# An antibody Fv at the helices and loops of a GAF sensor protein

An isoleucine in a short helix lay at the centre of this site, offering both a hydrophobic side chain and backbone hydrogen bonds. It belonged to a putative GAF sensor protein from Actinoplanes, possibly represented here by a single domain. All structures and outcomes were model predictions, and experiments might show different effects.

Target: MINNQQSTTLAAPERMRVLASIDFDNLDLRTALNRITARTAERTGLPISLATLVFNTSQMTVGATGLDDTWIAAADGTPVEWSFCANMITTGRPYVIPDAHHSEQATNPLVTIDGIGSYAGVPLTVGGQIVGAHCILGTQAHQFTPEQLAELACAAQEITALLQEFSDLD

Starting Fv: VH: EVQLVQSGAEVKKPGASVKVSCKASGFTSILGSIHWVRQRPGQGLEWIGWIIIGSGYTMFDPKFQGKARITVDASISTAYLELSRLRSDDTAVYYCSRSNGEYWGQGTLVTVSS VL: AVVMTQTPLSLPVTLGQPASISCKSSQSLLDNKFGPVLNWFQQRPGQSPKRLIYLISRRSSGVPDRFSGSGSGTDFTLKISRVEAEDLGVYYCWQYYGGLVTFGQGTKLEIK

Structure prediction before any mutation:
């Protein structure tokens, strides 16, 4: 899913500086992010919810609900080429895939090996840079409701505030 | 404690069908796919197809389209491979695999002979 | 369809020496926007396959560090830095592309 223009945007120096400013290994931050993803999953009724930071070569999962006993949890992320979230780094807009098997993601290993069937995500903006996403995922096709997307957006604002609190930005 | 256990050996006549089971235990994730792979005597591994556990969506190697059917019964954590119109060259060990090849069943010998 | 060609098909080795196995894709993966998904498997006589390497270069849990994987594009390599007696068996690459899986033909590692 990554072309040369997207690769340049992912590696943009100011974006990478903002990412580096976030204390993303902080246990208090991780605990707080995990509480938000659990709440998002519960309120939307989706089995998986994540908070991600998207680097130039990888996606890091800094908050997760529903990934227990997966290789993604053990690796703390995925290659950036497989990231649904990376699509939002260039567009700055929500990314919604109601039916992964009939989409541009249909041959993504996260779909065909790991079994992701649907995705909705909103971007996380810190220091004027899109650093990642907050998302909900299902194992089957799903038409996301306006209420589910609104919950996602509301939780994303809370996640952004936490990321900024745990950053060294002025 | 995580394992895939397959059904026992089968002996079939040409033209018959066979259904091999693969029971998963110790898996807690709702994610995953089950792959079926065969190995004919003295030969290498051949991929048959996969099923996505959550959605039931399947895909097959073109050689097995219309011959193989893959299903999952999530209530008993079991995947199935069904082969129809068996021929003698379908004699093989049939394996199930999960998690991008991390886990494999023990194999099921299917012998097709007249 | 993509064909995965392994070389050599038979590899006699001396214990303690390095070994190298190649897997080549028949098709350029020019539009593979997700990168190649390439795994390596070991099958000892009478056993099920065991995954050694996934995602080109990542070792599976419990696999000794003498096994390493590398490659890009169409060319991929499994290396054993020091062959041990327990490494006897057949080695397969597995490539995942466009929803389909293709195995290489296998390489039989024979210890002198």
């Amino acid at each position: 899913m990554i072309n040369n223009q997207q690769s340049t945007t992912l590696a943009a120096p100011e974006r990478m500086r903002v990412l580096a400013s976030i204390d993303f290994d902080n246990l208090d931050l991780r605990t707080a992010l995990n509480r938000i993803t659990a709440r998002t999953a519960e309120r939307t009724g989706l089995p998986i919810s994540l908070a991600t930071l998207v680097f130039n070569t990888s996606q890091m999962t800094v908050g997760a609900t529903g990934l227990d006993d997966t290789w993604i949890a053990a690796a703390d992320g995925t290659p950036v080429e497989w990231s649904f979230c990376a699509n939002m780094i260039t567009t700055g807009r929500p990314y919604v895939i109601p039916d992964a098997h009939h989409s541009e993601q249909a041959t993504n290993p996260l779909v065909t090996i790991d079994g992701i069937g649907s995705y909705a995500g909103v971007p996380l903006t810190v220091g004027g840079q899109i650093v990642g996403a907050h998302c909900i995922l299902g194992t089957q096709a799903h038409q996301f409701t306006p209420e589910q997307l609104a919950e996602l957006a509301c939780a994303a604002q809370e996640i952004t505030a936490l990321l900024q609190e745990f950053s060294d930005l002025d | 404690e995580v394992q895939l256990v397959q059904s026992g050996a089968e002996v079939k006549k040409p033209g018959a069908s066979v259904k091999v089971s693969c029971k998963a235990s110790g898996f807690t994730s709702i994610l995953g796919s089950i792959h079926w792979v065969r190995q004919r005597p003295g030969q290498g591994l051949e991929w048959i197809g996969w099923i996505i556990i959550g959605s039931g969506y399947t895909m097959f190697d073109p050689k097995f389209q219309g011959k193989a059917r893959i299903t999952v019964d999530a209530s008993i954590s079991t995947a199935y491979l069904e082969l129809s119109r068996l021929r003698s060259d379908d004699t093989a060990v049939y394996y199930c695999s999960r998690s991008n090849g991390e886990y494999w069943g023990q194999g099921t010998l299917v012998t097709v002979s007249s | 369809a993509v064909v995965m060609t392994q070389t050599p098909l038979s590899l006699p080795v001396t214990l303690g020496q390095p070994a190298s196995i190649s897997c080549k894709s028949s098709q350029s993966l020019l539009d593979n926007k997700f990168g190649p998904v390439l795994n390596w498997f070991q099958q000892r006589p009478g056993q099920s396959p065991k995954r050694l390497i996934y995602l080109i270069s990542r070792r599976s849990s419990g696999v000794p560090d003498r096994f390493s994987g590398s490659g890009s594009g169409t060319d991929f390599t499994l290396k054993i830095s020091r062959v041990e007696a327990e490494d006897l068996g057949v080695y397969y690459c597995w490539q995942y592309y466009g929803g389909l899986v293709t195995f290489g033909q296998g390489t039989k590692l024979e210890i002198k």

Heavy-chain residues carry the prefix H:, light-chain residues L:, and target residues none. Numbering is sequential along each chain.

In the starting model, CDR-H1 ran from D69 past P47 to I113 and D114. CDR-H2 lay by H101 and G115, both third CDRs reached I113, and CDR-L1 covered W82 and M1. Each candidate was made from the best design so far, the template, and compared with it.

## The D69 edge and the T112–I113 helix

H:T28→L was annotated as strongly affinity-reducing in the prediction. The threonine in CDR-H1 had hydrogen-bonded to D69, which a leucine side chain cannot do. That loss was a plausible cause, although the candidate could not be placed reliably on the target.

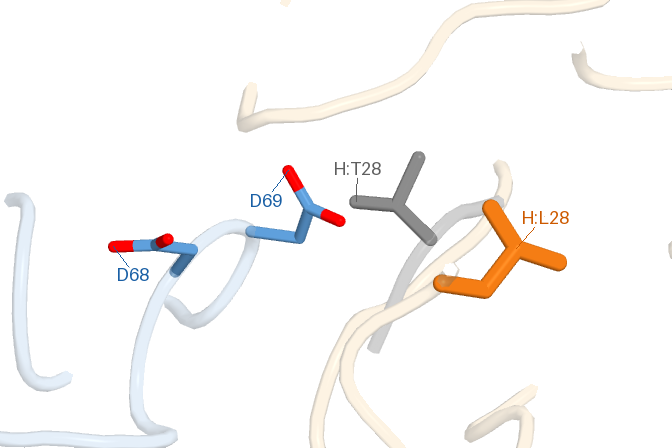
H:T28→L beside D68 and D69, with the old side chain gray, the new one orange and target residues blue. Each close-up shows one of several predicted models, with close polar atoms joined by dashes; a bond that most other predictions lack is treated as absent in the text.

H:N100→D/L:Y96→T was expected to weaken the complex. Both original residues had rested against I113, and the tyrosine had also contacted and hydrogen-bonded to T112. Adding charge beside a hydrophobic residue or shortening the tyrosine could each have hurt, but the uncertain pose left this open.

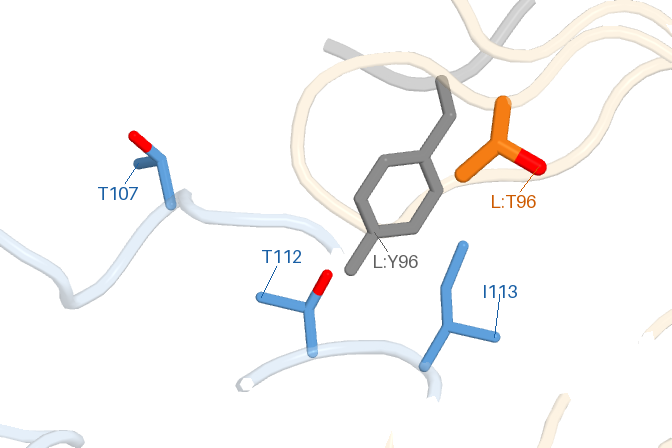
L:Y96→T with T107, T112 and I113.

When L:G99→T entered the binder, predicted affinity rose. The CDR-L3 glycine had only grazed T107, whereas threonine settled against T107 and T112, apparently filling spare room with a small branched side chain. This candidate became the template.

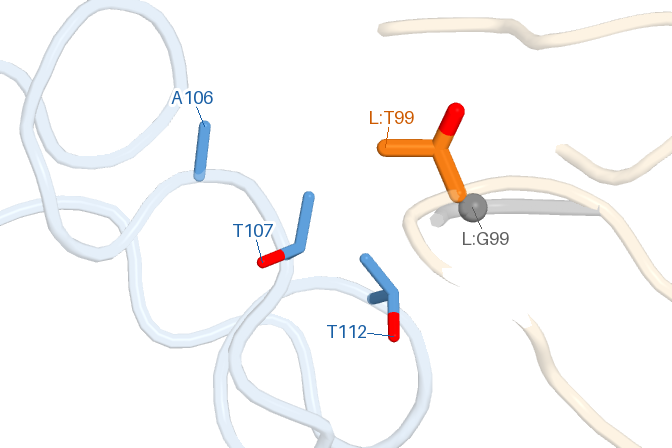
L:G99→T with A106, T107 and T112.

L:Y96→M/L:G98→D was classed as sharply lowering predicted affinity. The tyrosine had lain against I113, and the glycine had brushed T107 and T112. The pair replaced a rigid ring with a flexible chain and put a carboxylate near the helix, but no dependable pose showed which mattered more.

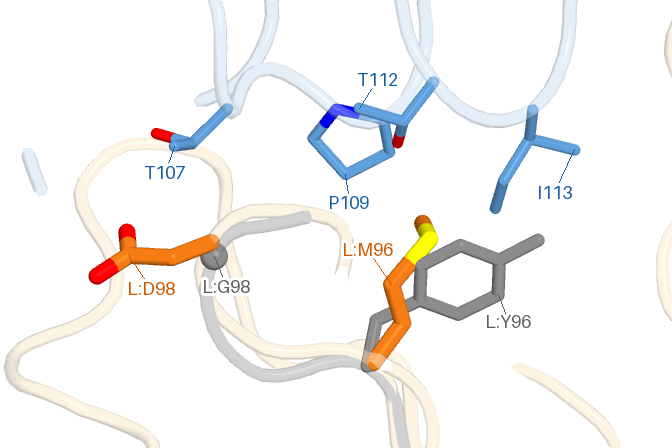
L:Y96→M/L:G98→D laid onto the earlier design's pose, with T107, P109, T112 and I113.

## The H101–G115 surface and the I113 backbone

H:I52→L/H:Y57→K was expected to strengthen the complex greatly, and became the template. In CDR-H2, the isoleucine had met H101, T112 and G115; leucine kept only G115. Lysine lay against H101, as tyrosine had. Elsewhere, packing was lost between H:S33 and I113, H:W50 and T112, and L:T99 and T107. These sparser contacts did not explain the gain, and neither substitution could be credited alone.

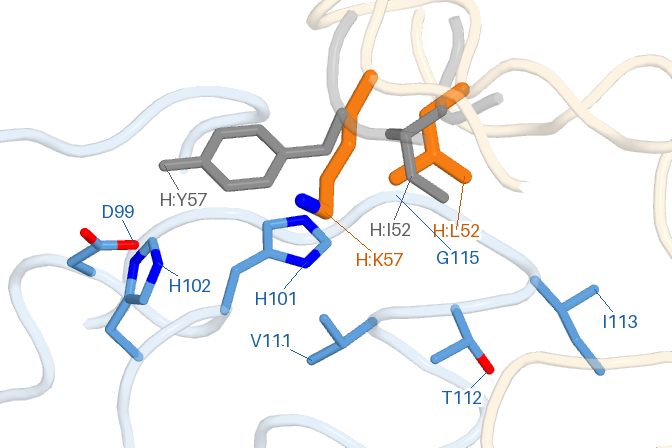
H:I52→L/H:Y57→K with D99, H101, H102, V111, T112, I113 and G115.

With H:S33→A, modelled affinity fell steeply. Alanine preserved the backbone-to-backbone hydrogen bond with I113 but lacked the hydroxyl that had also bonded to that residue's backbone. L:V37 gained contact with I113, yet this packing apparently could not replace the polar link.

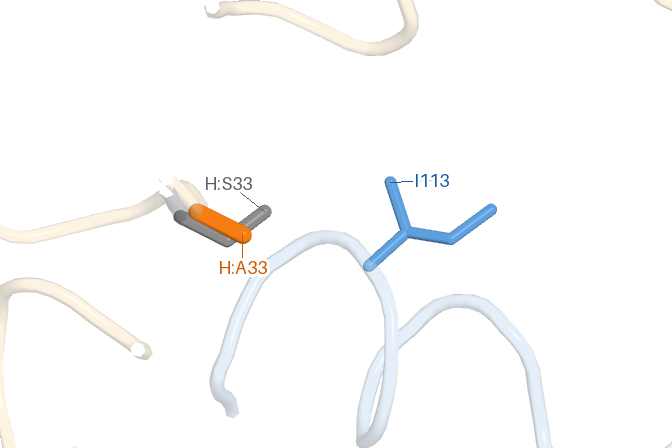
H:S33→A beside I113.

## The light-chain loops near T107

L:N32→S/L:G98→D was annotated as a large predicted loss of affinity. Position L:32, in CDR-L1, had no lasting target contact with either side chain. The aspartate still grazed T107 but lost glycine's light touch on T112. New contacts of H:S29 with D69, H:L31 with I116 and L:L55 with P79 did not compensate.

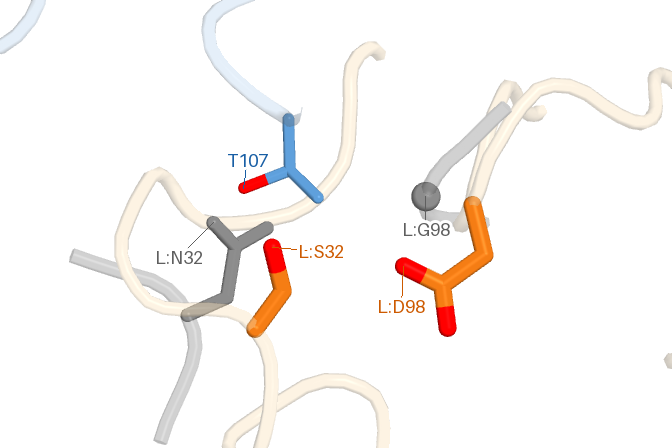
L:N32→S/L:G98→D with T107.

L:G98→D alone was expected to weaken the complex. The touch on T112 again disappeared, although L:Y96 regained packing and a hydrogen bond there, and L:L55 reached P79. Aspartate may have been poorly solvated, or the loop may have needed glycine's flexibility. The milder loss suggested that L:N32→S had added to the previous one, perhaps through loop shape.

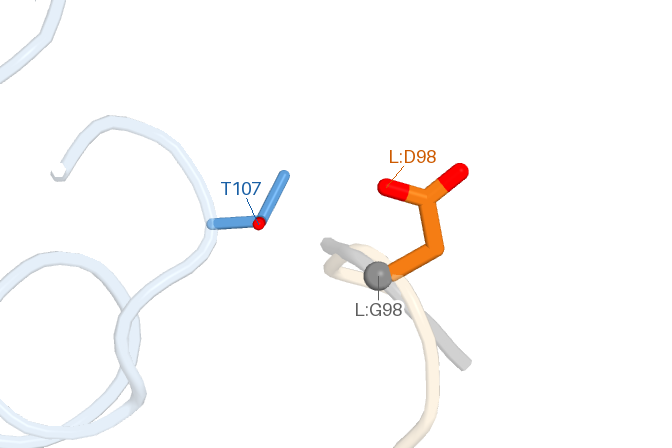
L:G98→D beside T107.

## CDR-H1 along D69 and P47

When H:T28→L/L:N32→S was introduced, computed affinity dropped sharply. H:T28 had bonded to D69 through both backbone and side chain, while L:N32 had no stable partner. The new pose was uncertain. Leucine alone had already fared badly, so this result said little about the serine.

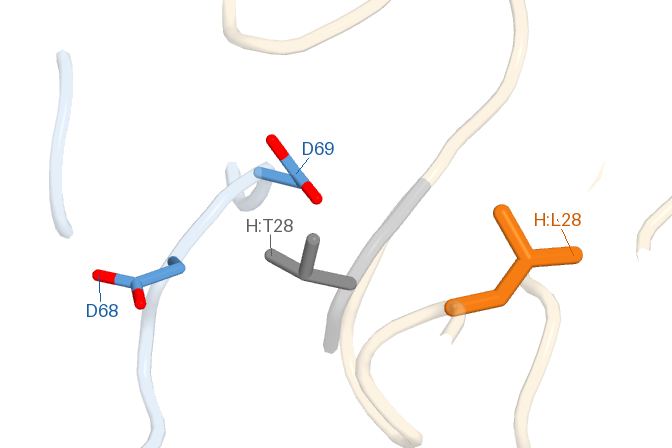
H:T28→L with D68 and D69.

H:I30→W was classed as strongly affinity-reducing in the model. Isoleucine had fitted against P47 and T139, whereas tryptophan held no persistent contact. The indole was probably too large for this patch, despite being hydrophobic.

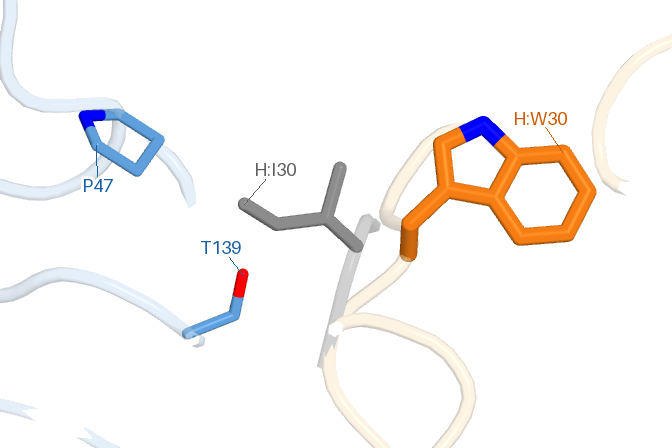
H:I30→W with P47 and T139.

## The heavy-chain rim around I113

H:W50→F was expected to weaken the complex. Either ring only skimmed T112, but with phenylalanine, H:S33 lost its backbone-to-backbone bond with I113 and H:N100 lost its packing there. Contacts gained by H:L31, L:V37 and L:L55 did not make up for this. The tryptophan may have served mainly to brace its neighbours.

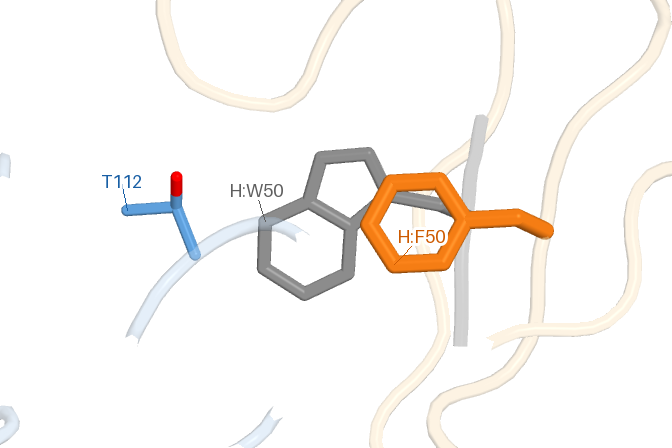
H:W50→F beside T112.

With H:S99→N/H:E102→D, predicted affinity rose, and the pair was carried into the template. Asparagine brushed I113 as serine had, while the shorter aspartate gave up glutamate's faint contact with W71. Direct contacts offered no explanation; a better-shaped CDR-H3 was one possibility.

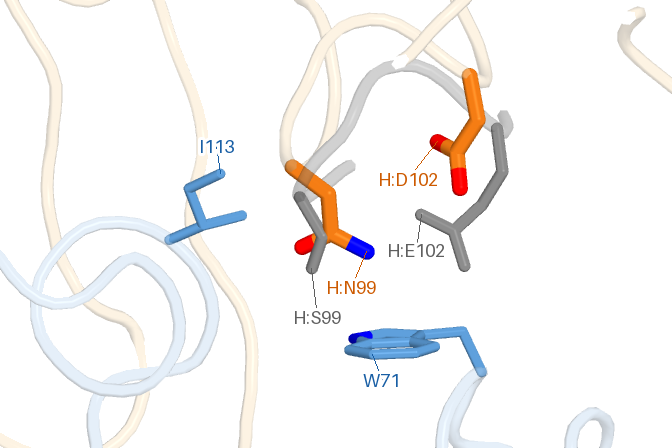
H:S99→N/H:E102→D with W71 and I113.

H:L52→G/H:N99→S was annotated as greatly reducing predicted affinity. Glycine abandoned leucine's contact with G115, and serine lost the touch on I113. The backbone bond of H:G54 moved from T139 to Q140, while H:W50 gained packing with T112 and L:V37 with W82. Removing the leucine may have left a gap, though the reversal at H:99 could also have contributed.

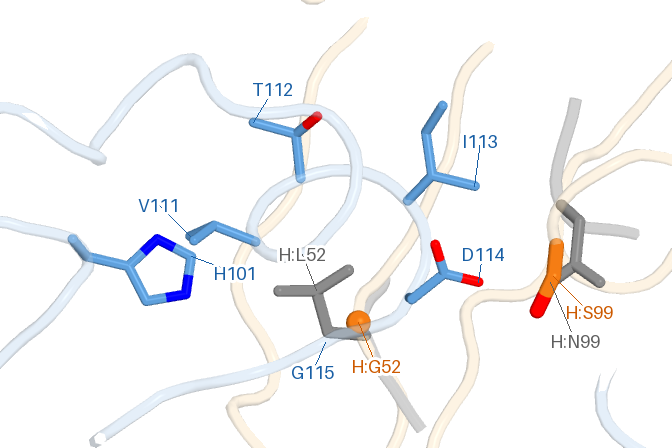
H:L52→G/H:N99→S with H101, V111, T112, I113, D114 and G115.

H:N99→S/L:Y96→T was expected to weaken the complex. Serine again had no lasting contact, and threonine only just reached I113, where tyrosine had rested. H:G54 lost its bond to T139, while L:V37 gained W82. Thinner coverage of I113 was a plausible cause, but the two effects could not be separated.

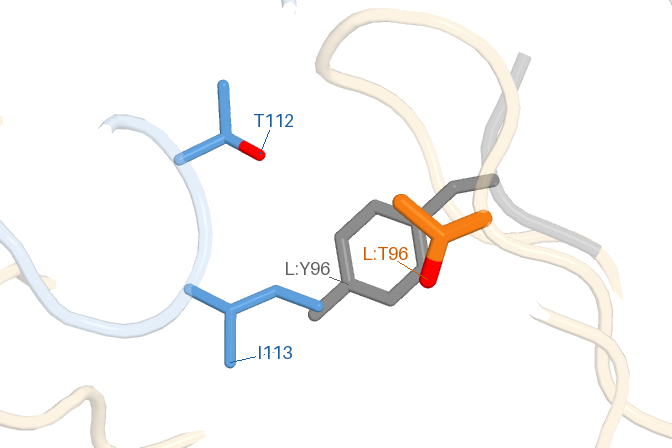
L:Y96→T with T112 and I113.

## The P47–I48 patch and the G115 loop

When H:I30→F/H:L31→P entered the binder, modelled affinity fell heavily and the Fv took a different pose. Phenylalanine grazed G45 and L46 in place of isoleucine's contacts with P47 and T139. Proline kept none of leucine's packing with I48, T70 and D114. Either the bulky ring or proline's constrained backbone could have dislodged CDR-H1.

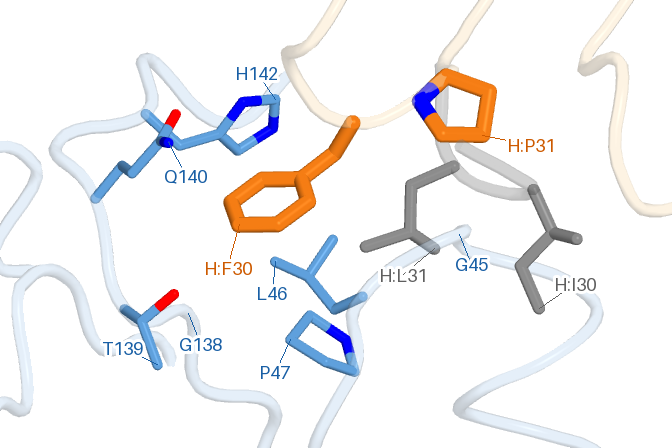
H:I30→F/H:L31→P, with the old binder laid onto the new pose, near G45, L46, P47, G138, T139, Q140 and H142.

H:L52→N/L:T99→G was classed as a large loss of predicted affinity. Asparagine traded leucine's contact with G115 for hydrogen bonds to H101 and the T112 backbone. Glycine lost threonine's light contacts with A106 and T112. H:G54 again switched to Q140, and L:V37 left P109, while H:S33 and H:W50 regained packing. The new bonds may not have repaid the cost of desolvating an amide, but the candidate also undid the earlier favourable substitution at L:99.

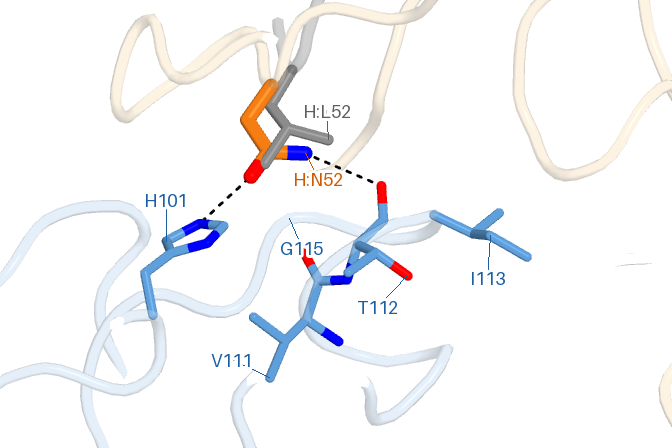
H:L52→N with H101, V111, T112, I113 and G115.

## The assembled interface

The best design combined H:I52→L/H:Y57→K/H:S99→N/H:E102→D/L:G99→T. It was predicted to bind far better than the starting Fv, and its interface was modelled with confidence.

Final Fv: VH: EVQLVQSGAEVKKPGASVKVSCKASGFTSILGSIHWVRQRPGQGLEWIGWILIGSGKTMFDPKFQGKARITVDASISTAYLELSRLRSDDTAVYYCSRNNGDYWGQGTLVTVSS VL: AVVMTQTPLSLPVTLGQPASISCKSSQSLLDNKFGPVLNWFQQRPGQSPKRLIYLISRRSSGVPDRFSGSGSGTDFTLKISRVEAEDLGVYYCWQYYGTLVTFGQGTKLEIK

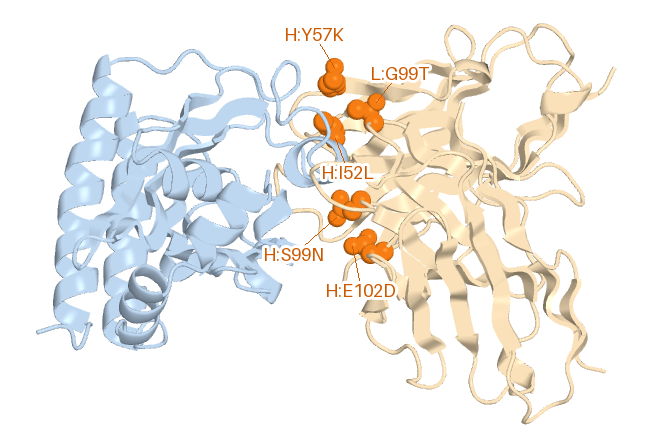
The final complex, with the target pale blue, the binder pale orange and side chains that differ from the start as orange spheres.

The predictions favoured a CDR-H1 that matched the target closely: threonine at H:28 for D69, a compact aliphatic residue at H:30 for P47 and T139, and leucine at H:31 for I48, T70 and D114. H:G32 and H:S33 bonded to the D114 and I113 backbone, with the serine hydroxyl especially important.

Around that core, the models favoured tryptophan at H:50, glycine at L:98 and a small branched threonine at L:99. Evidence from paired substitutions supported H:L52 against G115, H:K57 against H101, H:N99 with H:D102, and H:N100 and the L:Y96 ring against I113. L:F34 contacted W82 and its surroundings, but was never varied.

The predictions disfavoured aromatic bulk at H:30, loss of the hydroxyls at H:28 or H:33, and aspartate at L:98. Within pairs, proline at H:31, glycine or asparagine at H:52, and non-aromatic residues at L:96 also fared poorly. Preserving the polar anchors and the fit around them appeared to matter more than adding contacts.